A tryptophan on a strand of the YopX protein anchors the site explored here, with a loop bearing methionine, histidine, cysteine and arginine close by. YopX is the target, and a 68-residue minibinder is altered against it one trial at a time. All structures and binding outcomes are computed predictions, not laboratory measurements.

Target sequence: MGDKGKVGDNNMGITHVKAKSANYWVYGVAIRHDGKCKIYQENEIPISVKEYTICRATDGVDDVDDLIYENDIIEYKMPHCGRRFIAKVFYNEQDMKWCVSVITSEQKCYWDLAFIVNEAEELKVKGNIFD

Starting binder: MSDEYEYITEEEAKNYDILKELPPLKGMNVVPHIYRVRDKKTGKEYVLEKIVDKKTGKVLSYVIYPPD

Folding the sequences together gives this model.
């Protein structure tokens, strides 16, 4: 039997995530127990995953209704702009909200993810940094 | 629609006349001010983004690309 809840209990967030097992994505709820990280899915055997690849779901979807996750790479256009943007999804700890960081920018330029989801055109998840 | 955009210097930005200002994009840490501009030498029109640091007001960069 595993140890009772010393290290893994400090955040009981029920957040849907994705993470990598070998080279494929597994989706569900991540639970750490005894230094091991597994993803739990209803009526399925839990799957061991690489903890550093855990990417939390955001509350946004792209234009084909694919859910947007932490560290996803998105591509989109903004109204009045004739160029495409490529950005990485991250959680902004200072402002406590999901943001996107423009990857090709010379400076760190970031935007509220909700703003992009609501205003962008042709918004599409293209991948993730752990692909 | 164009995927070809270029970062230019402030001195290079002086080669363009501002025709009109479009609604700015409101970032978390930056405010891109967006202009329709005309190249003084060629007469060609472009979109120019003047990217400003939201906190300090300093211009960080200029981006230029053809309009849609």
């Amino acid at each position: 039997m595993g140890d009772k809840g010393k290290v893994g209990d400090n955040n009981m967030g029920i957040t849907h995530v994705k993470a990598k097992s070998a080279n494929y994505w597994v989706y569900g709820v991540a639970i750490r127990h005894d230094g091991k990280c597994k993803i739990y899915q209803e009526n399925e055997i839990p799957i061991s995953v690489k903890e550093y690849t855990i990417c939390r779901a955001t509350d946004g979807v792209d234009d084909v209704d694919d859910l947007i996750y932490e560290n996803d790479i998105i591509e989109y256009k903004m109204p009045h702009c004739g160029r495409r943007f490529i950005a990485k999804v991250f959680y902004n700890e200072q402002d406590m909200k999901w943001c996107v960081s423009v990857i090709t920018s010379e400076q760190k330029c970031y935007w509220d993810l909700a703003f992009i989801v609501n205003e962008a055109e042709e918004l599409k998840v293209k991948g993730n940094i752990f692909d | 629609m164009s995927d070809e955009y270029e970062y230019i210097t402030e001195e290079e930005a002086k080669n363009y006349d501002i025709l009109k200002e479009l609604p700015p994009l409101k970032g978390m840490n930056v405010v891109p001010h967006i202009y329709r501009v005309r190249d003084k030498k060629t007469g060609k029109e472009y979109v120019l983004e003047k990217i400003v640091d939201k906190k300090t007001g300093k211009v960080l960069s200029y981006v230029i690309y053809p309009p849609d």

At the start, binder residues Leu25, Met28 and Pro32 gather around that tryptophan, Trp111, while binder Glu49 forms a salt bridge with target Arg83. Each trial builds on the best design so far and is compared with it.

## Trial 1: Leu22His

The loop replacement Leu22His sharply reduces predicted binding. Leucine only grazes target His80, yet with the more polar histidine the binder has no reliable placement. So faint a contact does not explain the loss, and leucine stays.

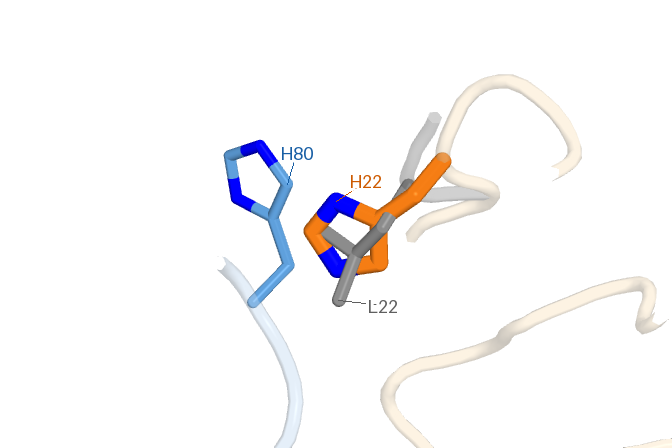
Leu22His overlaid on the earlier pose beside target His80, with the old side chain gray, the new one orange and the target blue. The close-ups each come from a single predicted structure, whose polar contacts are dashed; the discussion ignores those that don't recur across predictions.

## Trial 2: Lys26Pro

Lys26Pro, in the same loop, improves predicted binding and is carried forward. Lysine merely brushes target Trp111 and Phe115, whereas proline rests against Phe115 and makes a backbone hydrogen bond to Trp111. Binder Leu25 trades its packing against Trp111 for a backbone hydrogen bond, and binder Val30 now reaches that tryptophan. Proline's rigid, nonpolar ring may hold the loop in a shape suited to this aromatic patch.

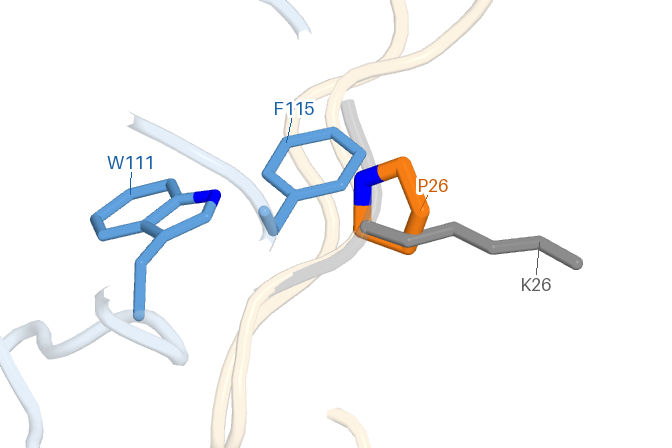
Lys26Pro with target Trp111 and Phe115.

## Trial 3: Glu49Arg/Asp68Leu

Glu49Arg/Asp68Leu brings a large predicted loss and is discarded. Glu49, on the binder's third strand, pairs with target Arg83, and the terminal Asp68 with target Lys77. The variant lacks both acids and finds no convincing position. Lost salt bridges and repulsion between arginines are plausible causes, but the trial cannot separate them.

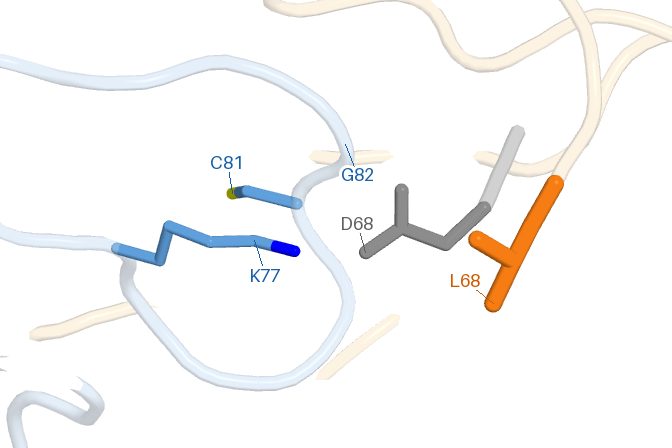
Asp68Leu overlaid on the earlier pose, with target Lys77, Cys81 and Gly82.

## Trial 4: Leu22His

With Pro26 in place, Leu22His leaves predicted binding essentially unchanged. Either side chain lies against target His80. Binder Ile34 gains contact with His80 and Cys81, and binder Tyr65 hydrogen bonds to the target's Gly82 backbone, but binder Pro23, Leu25 and Met28 each give up an interaction. These shifts may cancel, and Leu22 is retained.

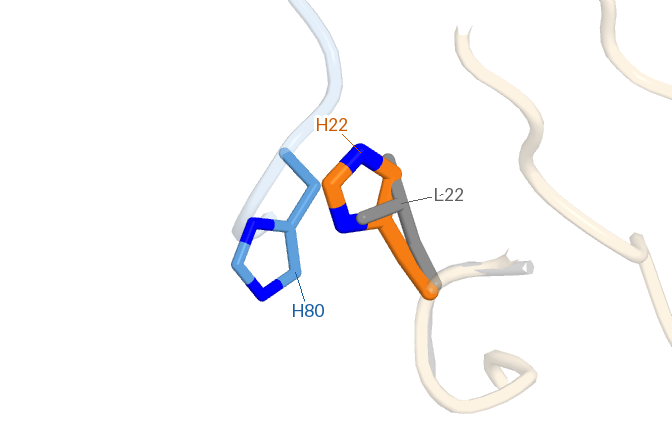
Leu22His next to target His80.

## Trial 5: Lys20Glu

Predicted binding is about the same after Lys20Glu, on the first strand. Neither residue keeps in touch with the target, which probably explains why reversing the charge matters so little. The replacement is not kept.

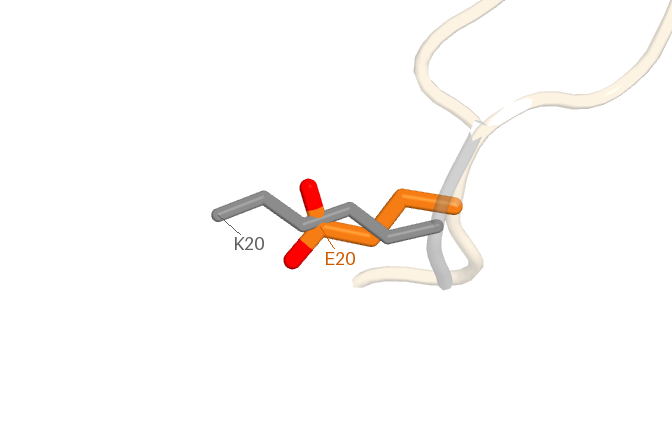
Lys20Glu, with no target residue near enough to draw.

## Trial 6: Pro23Ala/Leu60Phe

Pro23Ala/Leu60Phe weakens predicted binding. On the fourth strand, phenylalanine lies against target Gln107 and Cys109, where leucine only skimmed Gln107. In the loop, however, alanine keeps little of proline's contact with target His80, and binder Pro26 loses its hydrogen bond to Trp111. A looser loop may outweigh the added packing, though neither replacement is tested alone. Both are dropped.

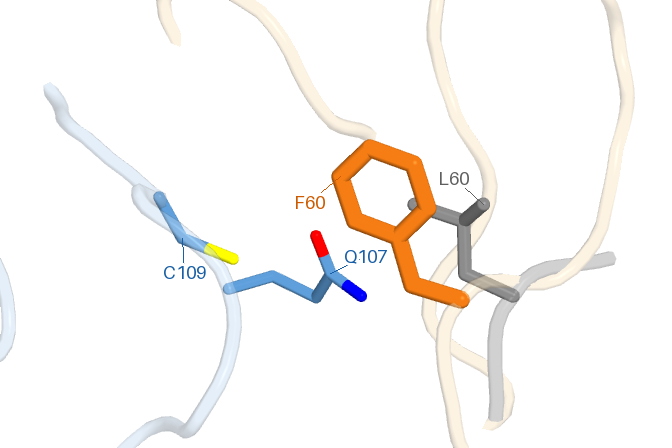
Leu60Phe with target Gln107 and Cys109.

## Trial 7: Tyr65Leu

With Tyr65Leu, on the fourth strand, predicted binding is reduced. Leucine meets target Cys81, Gly82 and Arg83 just as tyrosine does, so the contact partners offer no explanation. Tyrosine, which stays, may cover this loop more snugly.

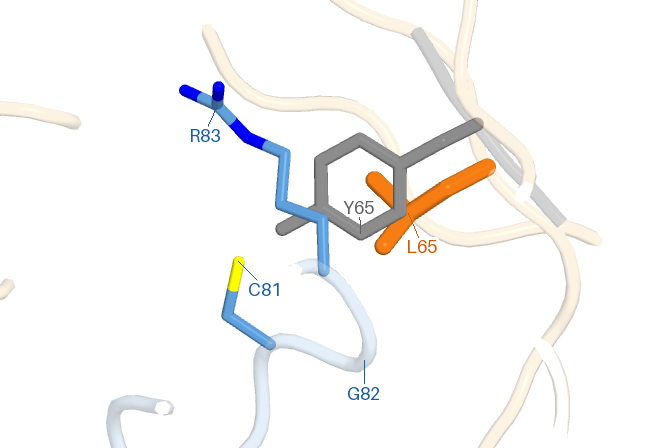
Tyr65Leu with target Cys81, Gly82 and Arg83.

## Trial 8: Tyr65Phe

Tyr65Phe makes predicted binding much weaker and is rejected. Phenylalanine keeps the ring and lacks only the hydroxyl, yet the binder's position becomes uncertain. This suggests the hydroxyl matters, perhaps through a hydrogen bond to the target backbone, although the best design so far shows no steady bond there.

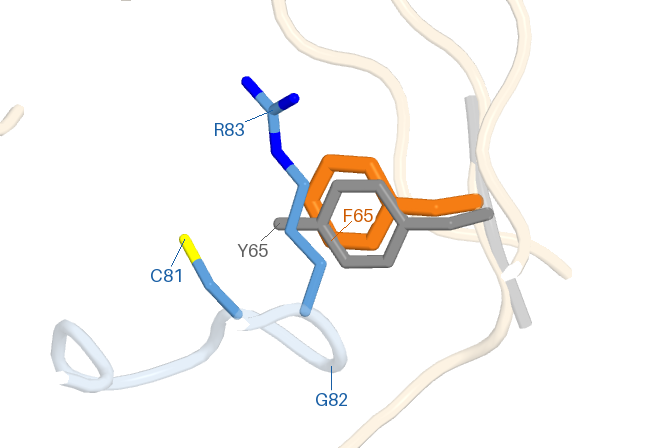
Tyr65Phe beside target Cys81, Gly82 and Arg83.

## Trial 9: Tyr65Arg

Tyr65Arg gives a large predicted loss, leaving no dependable bound arrangement. A positive charge may be unwelcome beside target Arg83, but neutral leucine and phenylalanine lose too. The position seems to favor tyrosine's combination of ring and hydroxyl, and Tyr65 remains.

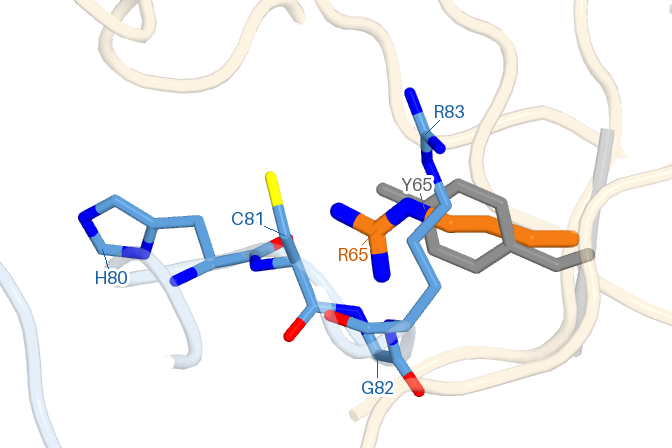
Tyr65Arg overlaid on the earlier pose, with target His80, Cys81, Gly82 and Arg83.

## Trial 10: Glu49Leu

Glu49Leu reduces predicted binding. Leucine touches target Cys81 but cannot form the salt bridge to Arg83. Binder Val63 also leaves Arg83, Pro26 loses its hydrogen bond, and Tyr65 exchanges contact with target Gly82 for a hydrogen bond to the Cys81 backbone. Together with trial 3, this suggests Arg83 needs an acidic partner, so glutamate stays.

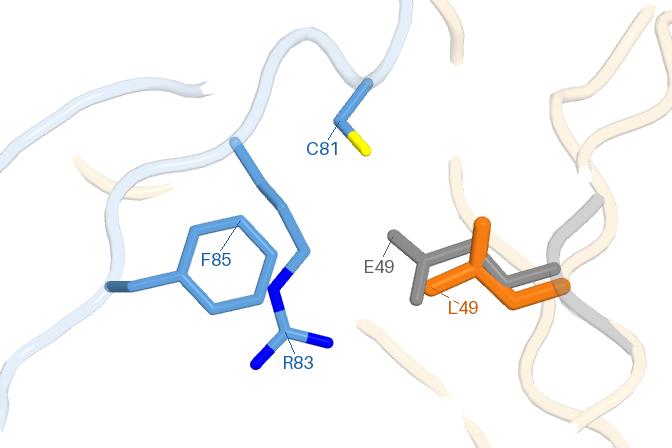
Glu49Leu with target Cys81, Arg83 and Phe85.

## Trial 11: Gly27Leu

Predicted binding is greatly reduced by the loop replacement Gly27Leu. Glycine sits at the edge of contact with target Tyr110 and Trp111, and the leucine variant cannot be placed with confidence. The loop may need glycine's small size or unusual backbone freedom, and Gly27 is kept.

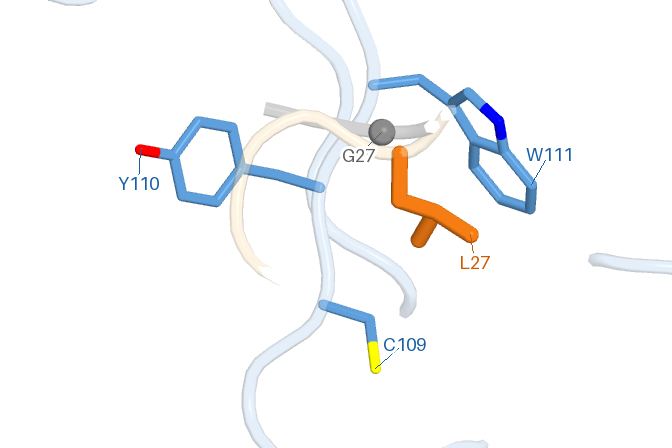
Gly27Leu with target Cys109, Tyr110 and Trp111.

## Trial 12: Leu22Ile

Leu22Ile causes a large predicted loss and is set aside. Leucine leans on target His80, while its isomer yields no trustworthy complex. Isoleucine branches closer to the backbone and might disturb the loop, but the contacts do not establish a cause.

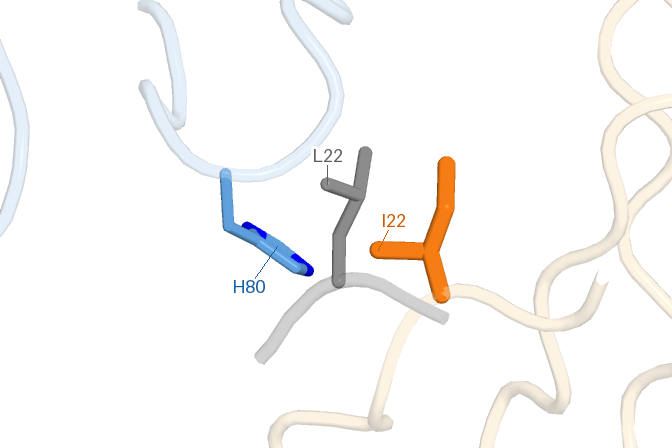
Leu22Ile near target His80.

## Trial 13: Tyr5Asn/Leu25Met

Predicted binding is weaker with Tyr5Asn/Leu25Met, both in loops. Asparagine still touches target Arg83, and methionine keeps leucine's interactions while also reaching target Phe85. Elsewhere, binder Leu22 parts from His80 and binder Val63 from Arg83. Those losses may be responsible, but neither replacement can be singled out, and neither is kept.

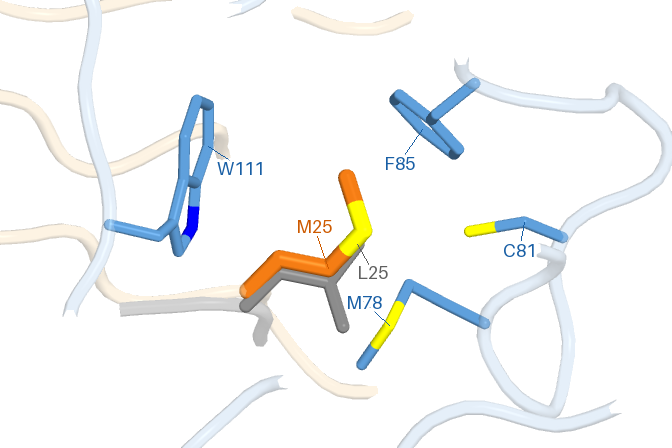
Leu25Met with target Met78, Cys81, Phe85 and Trp111.

## Trial 14: Asn29Tyr/Val63Tyr

Asn29Tyr/Val63Tyr sharply weakens predicted binding and is discarded. Loop residue Asn29 hydrogen bonds to the target backbone at Lys108 and Tyr110, while Val63, on the fourth strand, rests on target Arg83. The double tyrosine variant has no reliable placement. Losing the amide's bonds, adding bulk, or both could be the reason.

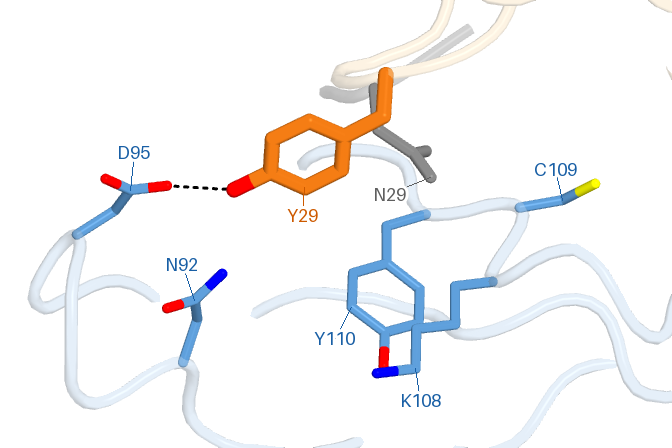
Asn29Tyr with target Asn92, Asp95, Lys108, Cys109 and Tyr110.

## Trial 15: Pro32Met

Pro32Met, on the second strand, delivers a predicted gain and joins Pro26 in the best design so far. Proline touches only target Trp111, whereas the longer, flexible methionine also reaches Met78 and Phe85. Binder Leu25 settles against target Pro79 and Trp111, and binder Ile34 takes over from Tyr65 at Cys81. The backbone hydrogen bonds from Leu25 and Pro26 to Trp111 disappear, so fuller hydrophobic packing appears to outweigh them.

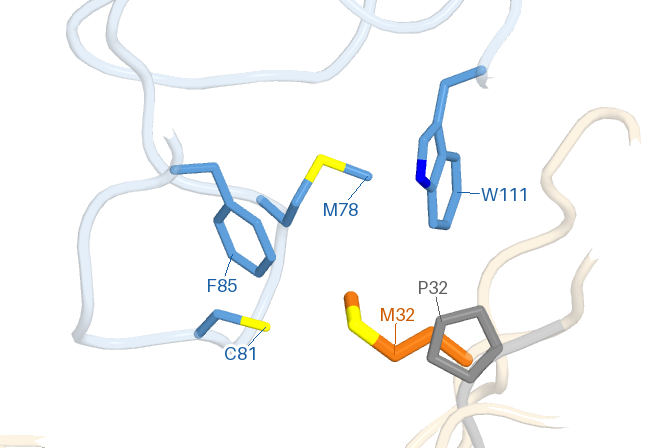
Pro32Met with target Met78, Cys81, Phe85 and Trp111.

## Trial 16: Glu21Ala/Leu22His

Glu21Ala/Leu22His makes predicted binding stronger, and both replacements are kept. Position 21, on the first strand, has no lasting target contact before or after, and histidine lies against target His80 as leucine did. Binder Ile34 gains contact with His80 and Glu49 with Cys81, while binder Asp3 stops packing against target Arg84.

A subtle reseating on the target loop may explain the gain, but neither replacement can claim it alone. Leu22His has now accompanied a large loss, no change and a gain, so its effect seems to depend on the surrounding sequence.

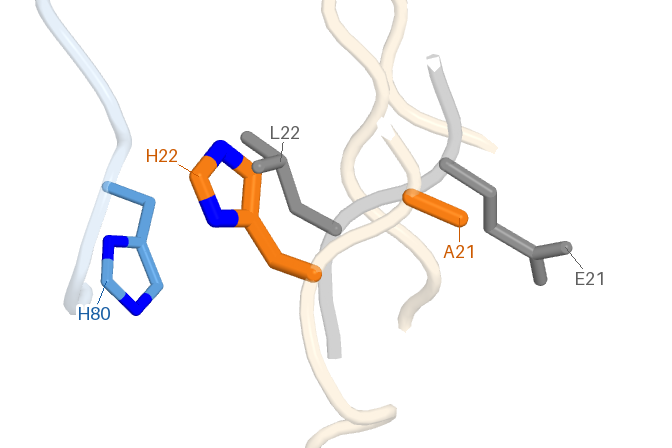
Glu21Ala/Leu22His with target His80.

## The resulting design

The best design overall carries Glu21Ala/Leu22His/Lys26Pro/Pro32Met. Its predicted binding is much stronger than the starting binder's, and its interface is modelled with confidence.

Final binder: MSDEYEYITEEEAKNYDILKAHPPLPGMNVVMHIYRVRDKKTGKEYVLEKIVDKKTGKVLSYVIYPPD

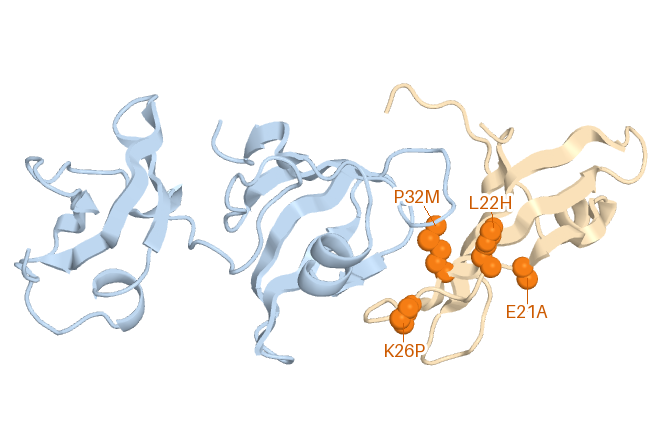
The whole complex, with the target pale blue, the binder pale orange and side chains that differ from the start as orange spheres.

## What YopX wants from a binder

The predictions favor nonpolar side chains around target Trp111: a proline at binder position 26 against Phe115, a methionine at 32 reaching Met78 and Phe85, and Leu25 and Val30 alongside. Binder Met28, never varied, spreads across this surface and joins Asn29 in hydrogen bonding to the target backbone.

Along the target loop from His80 to Arg83, they favor an acid at binder position 49 and tyrosine at 65, with Ile34 and Val63 adding contact. Position 22 can hold leucine or, in a suitable background, histidine.

They argue against leucine in place of Gly27, isoleucine at 22, losing the charge at 49, and even a conservative replacement of Tyr65. Replacing Pro23 or Asn29 also looks risky, though that evidence comes only from paired replacements.